# Designing a minibinder against serine acetyltransferase

The target was serine acetyltransferase from Enterobacter wuhouensis, in a sequence that may represent a single domain: MSSLNRKYSIDINPMARIGAGMKIVHFSCIVMRGHTVIGKNAVIRQGVTIGARRDEDTGFTTIGDNVEIGANSCILGDINVGHNVTIGALTFINKDIPDNSVVYSSKEMFIRSK

The starting design was a minibinder of 71 residues: QSVRIKDSNKIYLINQAFKIMIERSGVSPDGTFTFDEEDGNTVIKLIDEDGKERMIAVIDKDGILDIKPLN

The predicted pose of the binder on its target:
């Protein structure tokens, strides 16, 4: 008995609720907690995690309509992401995001000699 | 060869569809799953990296998942 979930997994907890029109682009390493509600027309790319920030989080992660979630981004905790939001790749979300937003992370690179 | 599964939980059926469509088609993760609604049914397609539709799953209003290949 093989399970491709270990290698190329999409792991959506059965308690999650997902609106029509979703796309999963590059369907690898997608994880979604049970306390998740996603609206219509979501686009989710590889490596996206929607999870609890802490074990005692008992609320919901709610995500509106027409949200795009860039590769390897994390949406953690009992938060609300509004409608028409674009989340860039490698973006860490742990607070509410208003409707009609573009969210991305700015990262500094530190380089040193070996 | 079609696969039919009945359950009251739509997300459970969707997860089963993912597993079965990937396993039966061998489509790489560079592909895409799409979700549509047609006449109250949920229609899931697996599209390979070249844009070819390889598998289809339909979850009807009665909670029956039916999975089959596309040409």
């Amino acid at each position: 008995m093989s399970s491709l979930n270990r290698k190329y997994s999409i792991d959506i907890n059965p308690m999650a609720r997902i609106g029509a029109g979703m796309k999963i682009v590059h369907f690898s390493c997608i994880v979604m907690r049970g306390h998740t509600v996603i609206g219509k027309n979501a686009v989710i790319r590889q490596g996206v995690t929607i999870g609890a920030r802490r074990d005692e989080d008992t609320g919901f992660t709610t995500i509106g309509d027409n949200v795009e979630i860039g590769a390897n981004s994390c949406i953690l905790g009992d938060i609300n992401v509004g409608h028409n939001v674009t989340i860039g790749a490698l973006t860490f979300i742990n607070k509410d995001i208003p409707d009609n937003s573009v969210v991305y992370s700015s990262k500094e690179m530190f380089i040193r000699s070996k | 060869q079609s696969v039919r599964i009945k359950d009251s939980n739509k997300i459970y059926l969707i997860n089963q569809a993912f597993k079965i469509m990937i396993e039966r088609s061998g489509v790489s993760p560079d592909g895409t799953f799409t979700f549509d609604e047609e006449d109250g049914n949920t229609v899931i397609k697996l599209i390979d990296e070249d844009g070819k539709e390889r598998m289809i799953a339909v979850i009807d209003k009665d909670g029956i998942l039916d999975i089959k290949p596309l040409n």

The site ran roughly from Lys7 to Ser28 of the target and offered both exposed backbone and nonpolar side chains. The binder's second strand and the loop before it formed backbone hydrogen bonds along the target from Gly21 to Phe27. Its first helix lay against a surface that included target Ile10, Ile12, Pro14, Ile18, Ile24 and Phe27. All structures and effects on binding described here were computed by a predictive model, and none was measured.

Variant 1. The mutation I22E put glutamate in the binder's first helix, where Ile22 had rested against target Phe27. Predicted binding was about the same, and the starting design was retained. Glu22 still touched Phe27 and formed hydrogen bonds with target Ser9, while binder Lys19 and Pro29 picked up contacts. The new bonds may only have repaid the cost of drawing a charged group away from water.

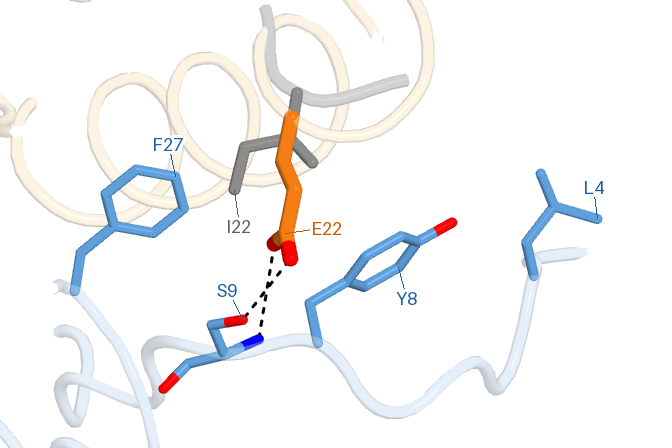
I22E is shown with the old side chain in gray, the new one in orange, and target Leu4, Tyr8, Ser9 and Phe27 in blue. Here and below, any dashes link polar atoms that lie close in one sampled model; the description keeps to bonds found in a majority of the models.

Variant 2. N15P and F33M were made together. In the helix, binder Asn15 had touched target Ile12 and hydrogen-bonded to its backbone; in the second strand, Phe33 had contacted target Ile10 and Phe27 and paired with the backbone of Ile24. The combination was predicted to diminish binding and was dropped. Pro15 lost Ile12 and only grazed target Leu4, while Met33 lost Ile10 but kept its other partners. Proline may have distorted the helix, or methionine may have fitted less well than the ring; the effects were not separated.

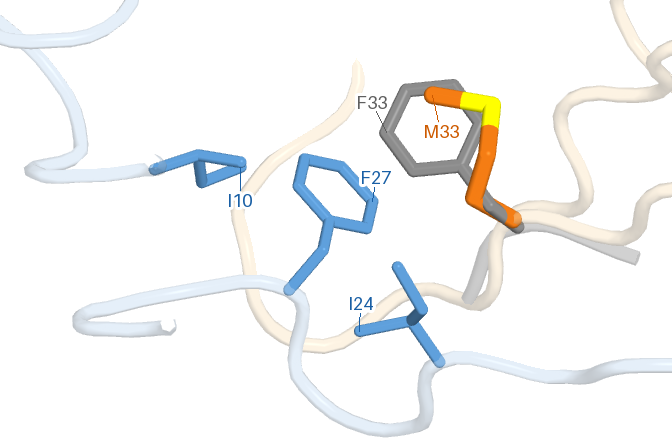
F33M is shown beside target Ile10, Ile24 and Phe27.

Variant 3. I22V shortened binder Ile22, the helix residue lying on target Phe27, by one carbon. The model found little difference, so the starting design remained. Val22 still reached Phe27, which suggested that the extra carbon contributed little.

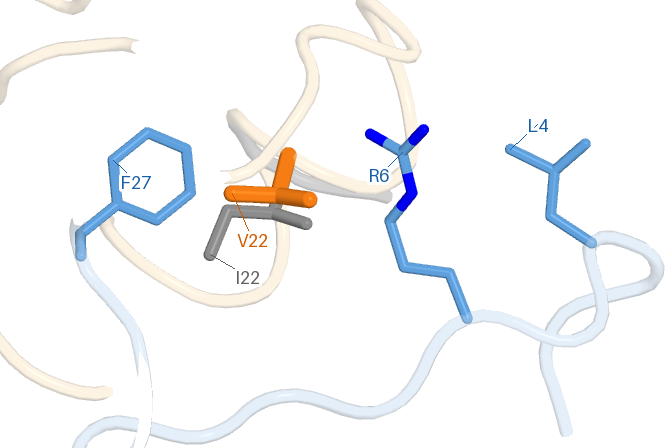
I22V is shown with target Leu4, Arg6 and Phe27.

Variant 4. D30Q exchanged an acid for a neutral amide in the binder's loop, where the backbone of Asp30 had hydrogen-bonded to target His26. Predicted binding was stronger, and this became the best design so far. Gln30 made only glancing contact with His26, so the contacts did not explain the gain. Removing a charge from the edge of the interface was one possible cause.

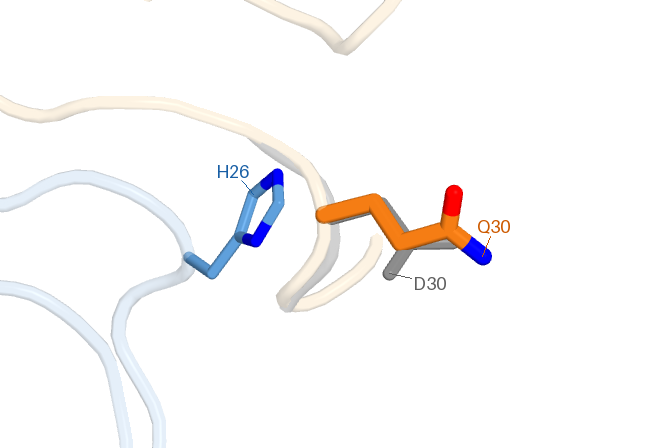
D30Q is shown next to target His26.

Variant 5. Q30P placed proline at the same binder position, where glutamine had brushed target His26. The variant was far inferior by the score, and Gln30 stayed. Pro30 had no lasting contact with the target, and the binder shifted: its Phe18 left target Ile10 and Ile12 for Phe27, and its Ile11 lost target Ala16. Proline's restricted backbone probably reshaped the loop and displaced the helix with it.

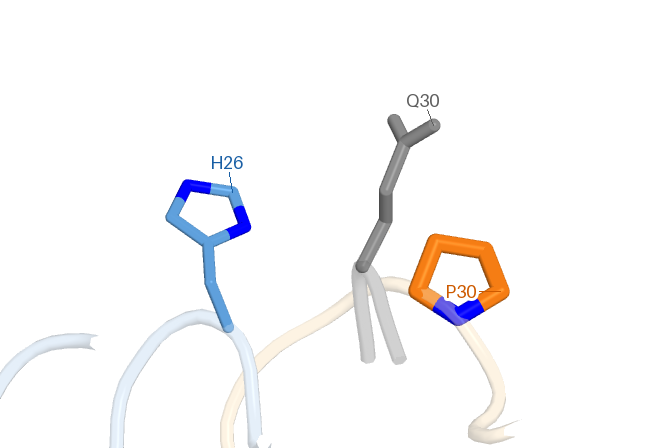
Q30P is shown with target His26.

Variant 6. P29G removed the ring of binder Pro29, a loop residue whose backbone was hydrogen-bonded to that of target Phe27. By the model, this variant was less likely to bind, and it was set aside. Gly29 made the same bond, so no lost contact accounted for the result. Flexible glycine may have made the loop more costly to hold in its bound shape.

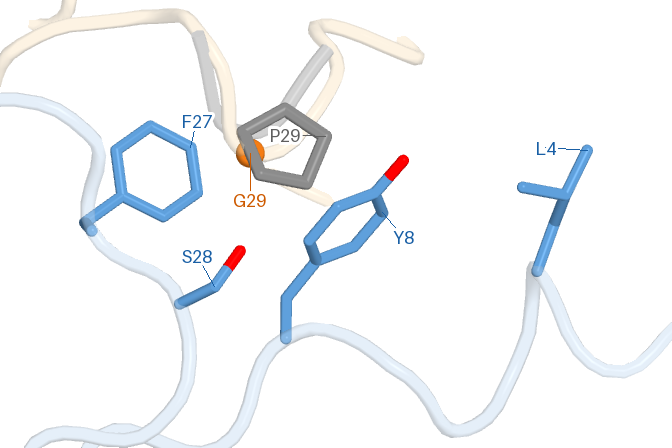
P29G is shown among target Leu4, Tyr8, Phe27 and Ser28.

Variant 7. I22V was tried again, now in the design carrying D30Q, where binder Ile22 touched target Asn5 and Phe27. Predicted binding hardly changed, and isoleucine was retained. Val22 kept Phe27 and traded Asn5 for target Tyr8. Binder Pro29 also gained Tyr8, while Ile11 lost target Ala16, and these small exchanges apparently balanced.

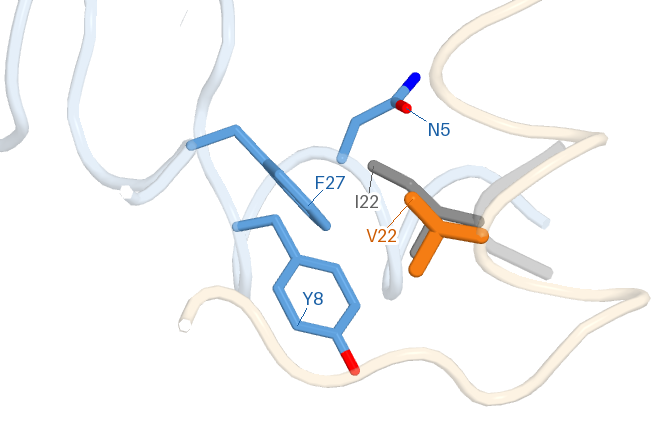
I22V is shown near target Asn5, Tyr8 and Phe27.

Variant 8. N9F introduced an aromatic ring just before the binder's helix, where Asn9 had lain against target Pro14 and hydrogen-bonded to its backbone. Predicted binding was much weaker, and the mutation was discarded. The model could no longer place the binder reliably. Phenylalanine's side chain cannot donate a hydrogen bond, so an anchor at this end of the interface was probably lost.

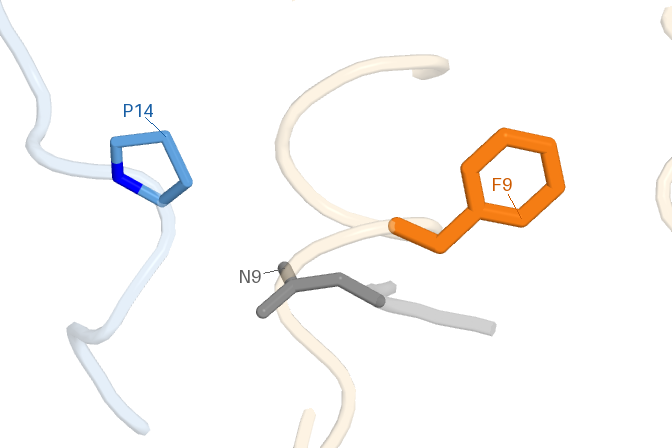
N9F is shown beside target Pro14.

Variant 9. G31W put tryptophan in place of binder Gly31, a loop residue paired through its backbone with target His26. This variant was far less likely to bind, by the model, and Gly31 was kept. No dependable bound arrangement emerged. The close approach of the two backbones may have left no room for a large ring, or the loop may have needed a conformation that favors glycine.

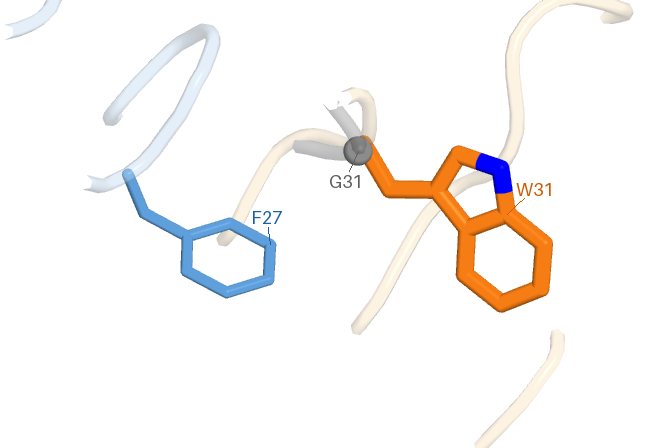
G31W is shown with target Phe27.

Variant 10. G26E added an acidic side chain at binder Gly26, a loop residue that had only skimmed target Met1. The mutation was predicted to diminish binding greatly and was not kept. Glu26 found no stable partner. Binder Phe35 and Asp36 gained contacts, but Ile11, Phe18 and Phe33 lost target Ala16, Ile12 and Ile10, respectively. Glycine may have permitted a turn that positioned the helix and strand together, despite making so little contact itself.

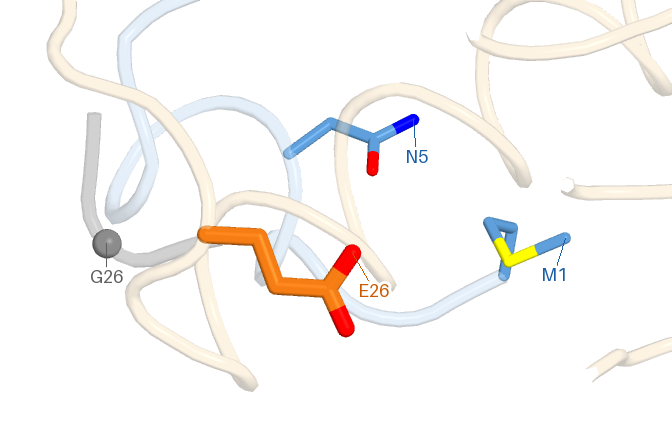
G26E is shown near target Met1 and Asn5.

Variant 11. N9E substituted glutamate for binder Asn9, the hydrogen-bonding and packing partner of target Pro14. By the score the variant was far inferior, and asparagine remained. Glu9 made no persistent contact, the binder moved, and its Phe18 lost target Ile24. Like phenylalanine, charged glutamate has no side-chain donor for a backbone carbonyl, so both results pointed to a need for asparagine's amide.

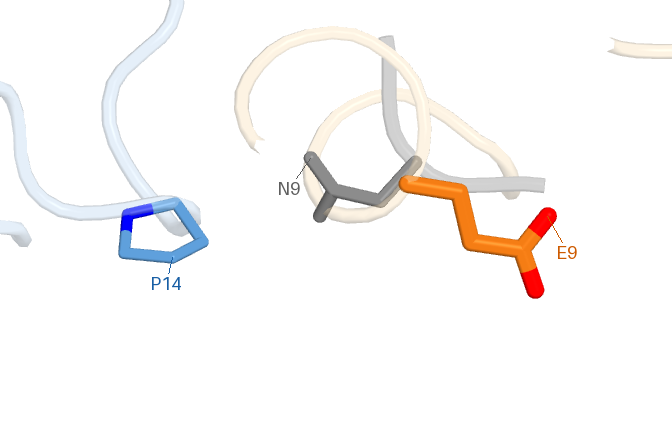
N9E is shown next to target Pro14.

Variant 12. F35V reduced the size of binder Phe35 in the second strand. That residue had contacted target Met22 and Ile24 and paired with the backbone of Gly21 and Met22. The change was predicted to boost binding greatly, and it joined D30Q in the best design so far. Val35 kept the backbone bonds and the Met22 contact but no longer reached Ile24; binder Ile11 and Phe18 also lost target Ala16 and Ile12, respectively. Contacts alone thus gave no explanation. Valine's branched side chain favors strands and may have steadied the pairing or relieved crowding.

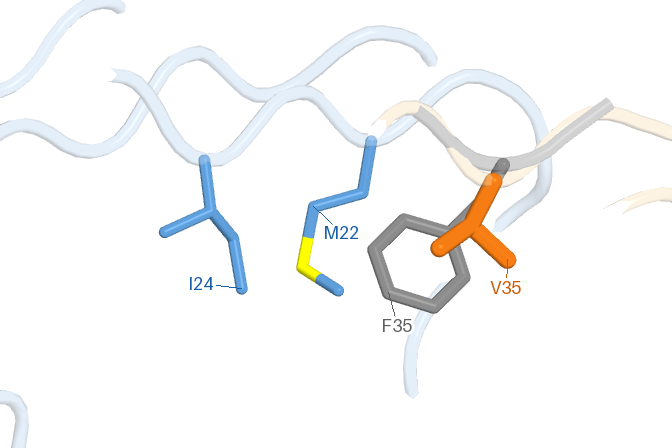
F35V is shown against target Met22 and Ile24.

Variant 13. T34Q lengthened the neighboring binder residue, Thr34, which had leaned on target Lys23. The variant was about as likely to bind, by the model, and threonine stayed. Gln34 kept Lys23 and added a hydrogen bond to the backbone of target Gly21. The cost of ordering a longer side chain may have offset that bond.

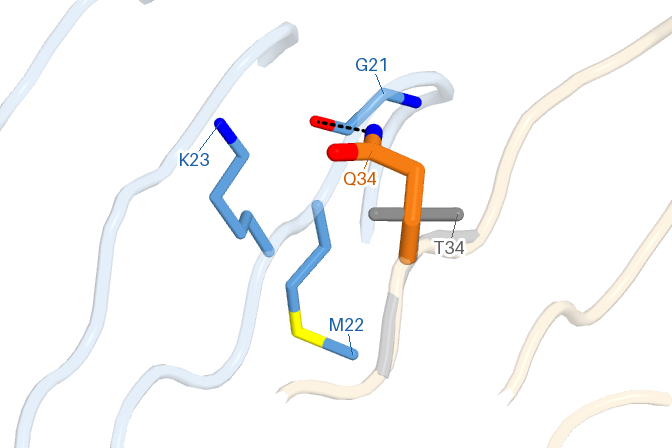
T34Q is shown with target Gly21, Met22 and Lys23.

Variant 14. F18K put lysine in the helix, where binder Phe18 had sat against target Ile10 and Ile24. Much weaker binding was predicted, and the variant was rejected. The binder's position became too uncertain to assign contacts. The likely cause was the placement of a charge against nonpolar side chains that could not compensate for its lost water.

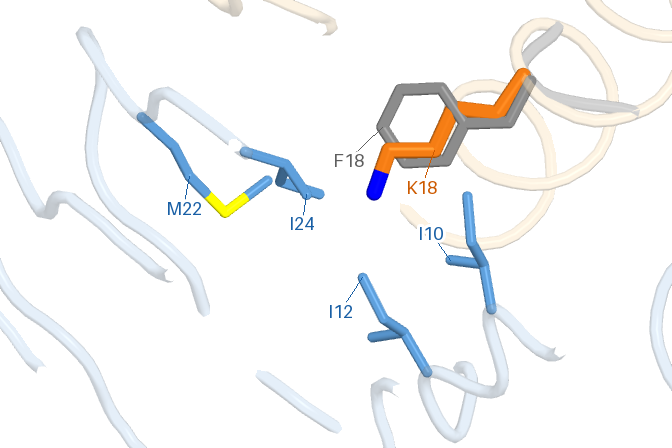
F18K is overlaid on the earlier design's pose, with target Ile10, Ile12, Met22 and Ile24.

Variant 15. I11S was combined with P29I. In the helix, binder Ile11 had covered target Ile12, Pro14 and Ile18; in the loop, Pro29 had touched target Tyr8 and Phe27 and bonded to the latter's backbone. The pair was far inferior by the score, and neither mutation was carried forward. The model settled on no reliable complex. Small, polar serine may have left a nonpolar patch uncovered, and isoleucine may have loosened the loop, but their shares of the loss were unknown.

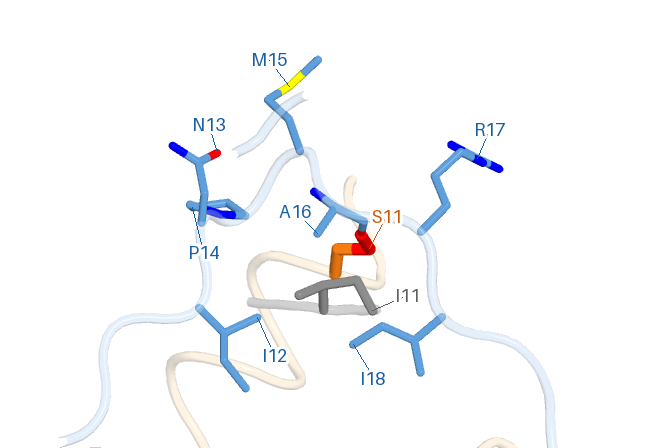
I11S is shown with the target segment from Ile12 to Ile18.

Variant 16. F18M and I22V altered successive turns of the binder's helix, where Phe18 had contacted target Ile10 and Ile24, and Ile22 had contacted target Phe27. Together they were predicted to boost binding, and both entered the best design so far. Met18 and Val22 preserved those contacts and each reached target Tyr8, as did binder Lys19. Methionine, flexible like lysine but uncharged, may have let the helix settle against Tyr8. Although I22V had been neutral in earlier designs, F18M was never tested alone, so the gain belonged to the pair.

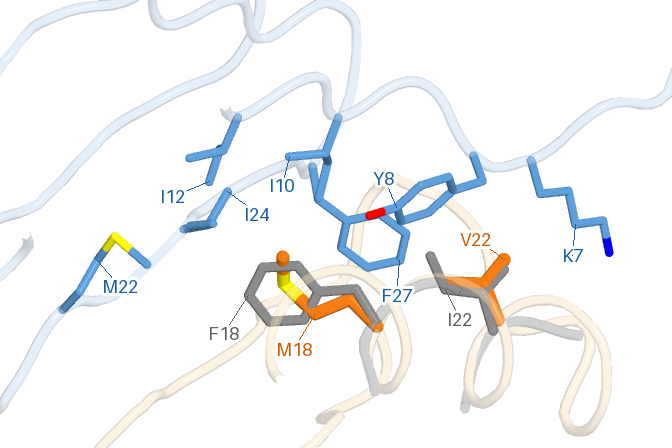
F18M and I22V are shown with target residues including Tyr8, Ile10, Ile24 and Phe27.

Variant 17. P29L was paired with F33D. Binder Pro29 had touched target Lys7 and Phe27, and binder Phe33 had touched target Ile10 and Phe27; their backbones had bonded to Phe27 and Ile24, respectively. Predicted binding was far weaker, and both mutations were discarded. The model gave no trustworthy placement for the binder. Aspartate on a nonpolar surface was a plausible cause, although losing proline's rigidity could also have contributed.

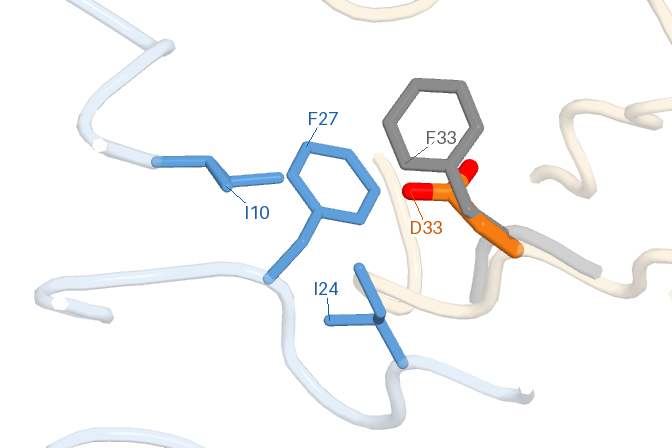
F33D is overlaid on the earlier design's pose, with target Ile10, Ile24 and Phe27.

The best design overall was variant 16, which carried F18M, I22V, D30Q and F35V: QSVRIKDSNKIYLINQAMKIMVERSGVSPQGTFTVDEEDGNTVIKLIDEDGKERMIAVIDKDGILDIKPLN

Its predicted binding was far stronger than that of the starting design, and its interface was modelled with confidence.

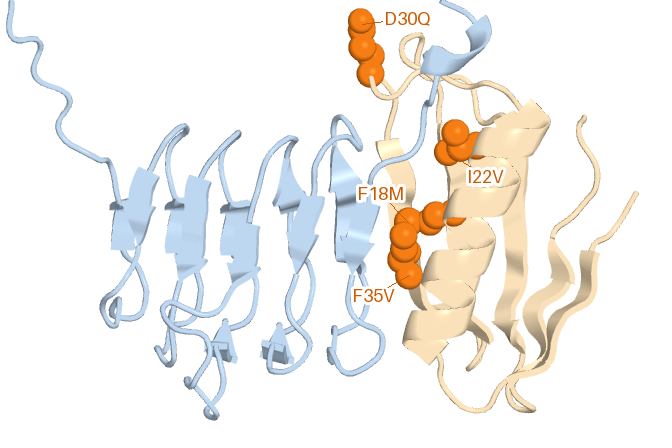
The final complex is shown with the target in pale blue, the binder in pale orange, and the side chains that differ from the start as orange spheres.

For this target, the predictions favored a binder that paired with the backbone from Gly21 to Phe27, through binder positions 29, 31, 33 and 35, and covered the adjacent nonpolar surface. The preferred cover came from binder Ile11 on target Pro14 and Ile18, binder Phe33 on target Ile10 and Phe27, and binder Met18 and Val22 together across target Tyr8, Ile10, Ile24 and Phe27. At binder position 35, compact valine was much preferred to phenylalanine. Position 9 favored asparagine, probably as a hydrogen-bond donor to target Pro14. The binder's loop did best with glycine at 26 and 31, proline at 29 and glutamine at 30, mostly, it seemed, for reasons of shape.

The predictions argued against lysine at binder position 18, proline at 30, and large or charged replacements for the loop glycines. Proline at 15, serine at 11, and methionine or aspartate at 33 were also disfavored, though only in double mutants. Positions 22 and 34 tolerated polar substitutions, but the extra hydrogen bonds made there brought no predicted gain.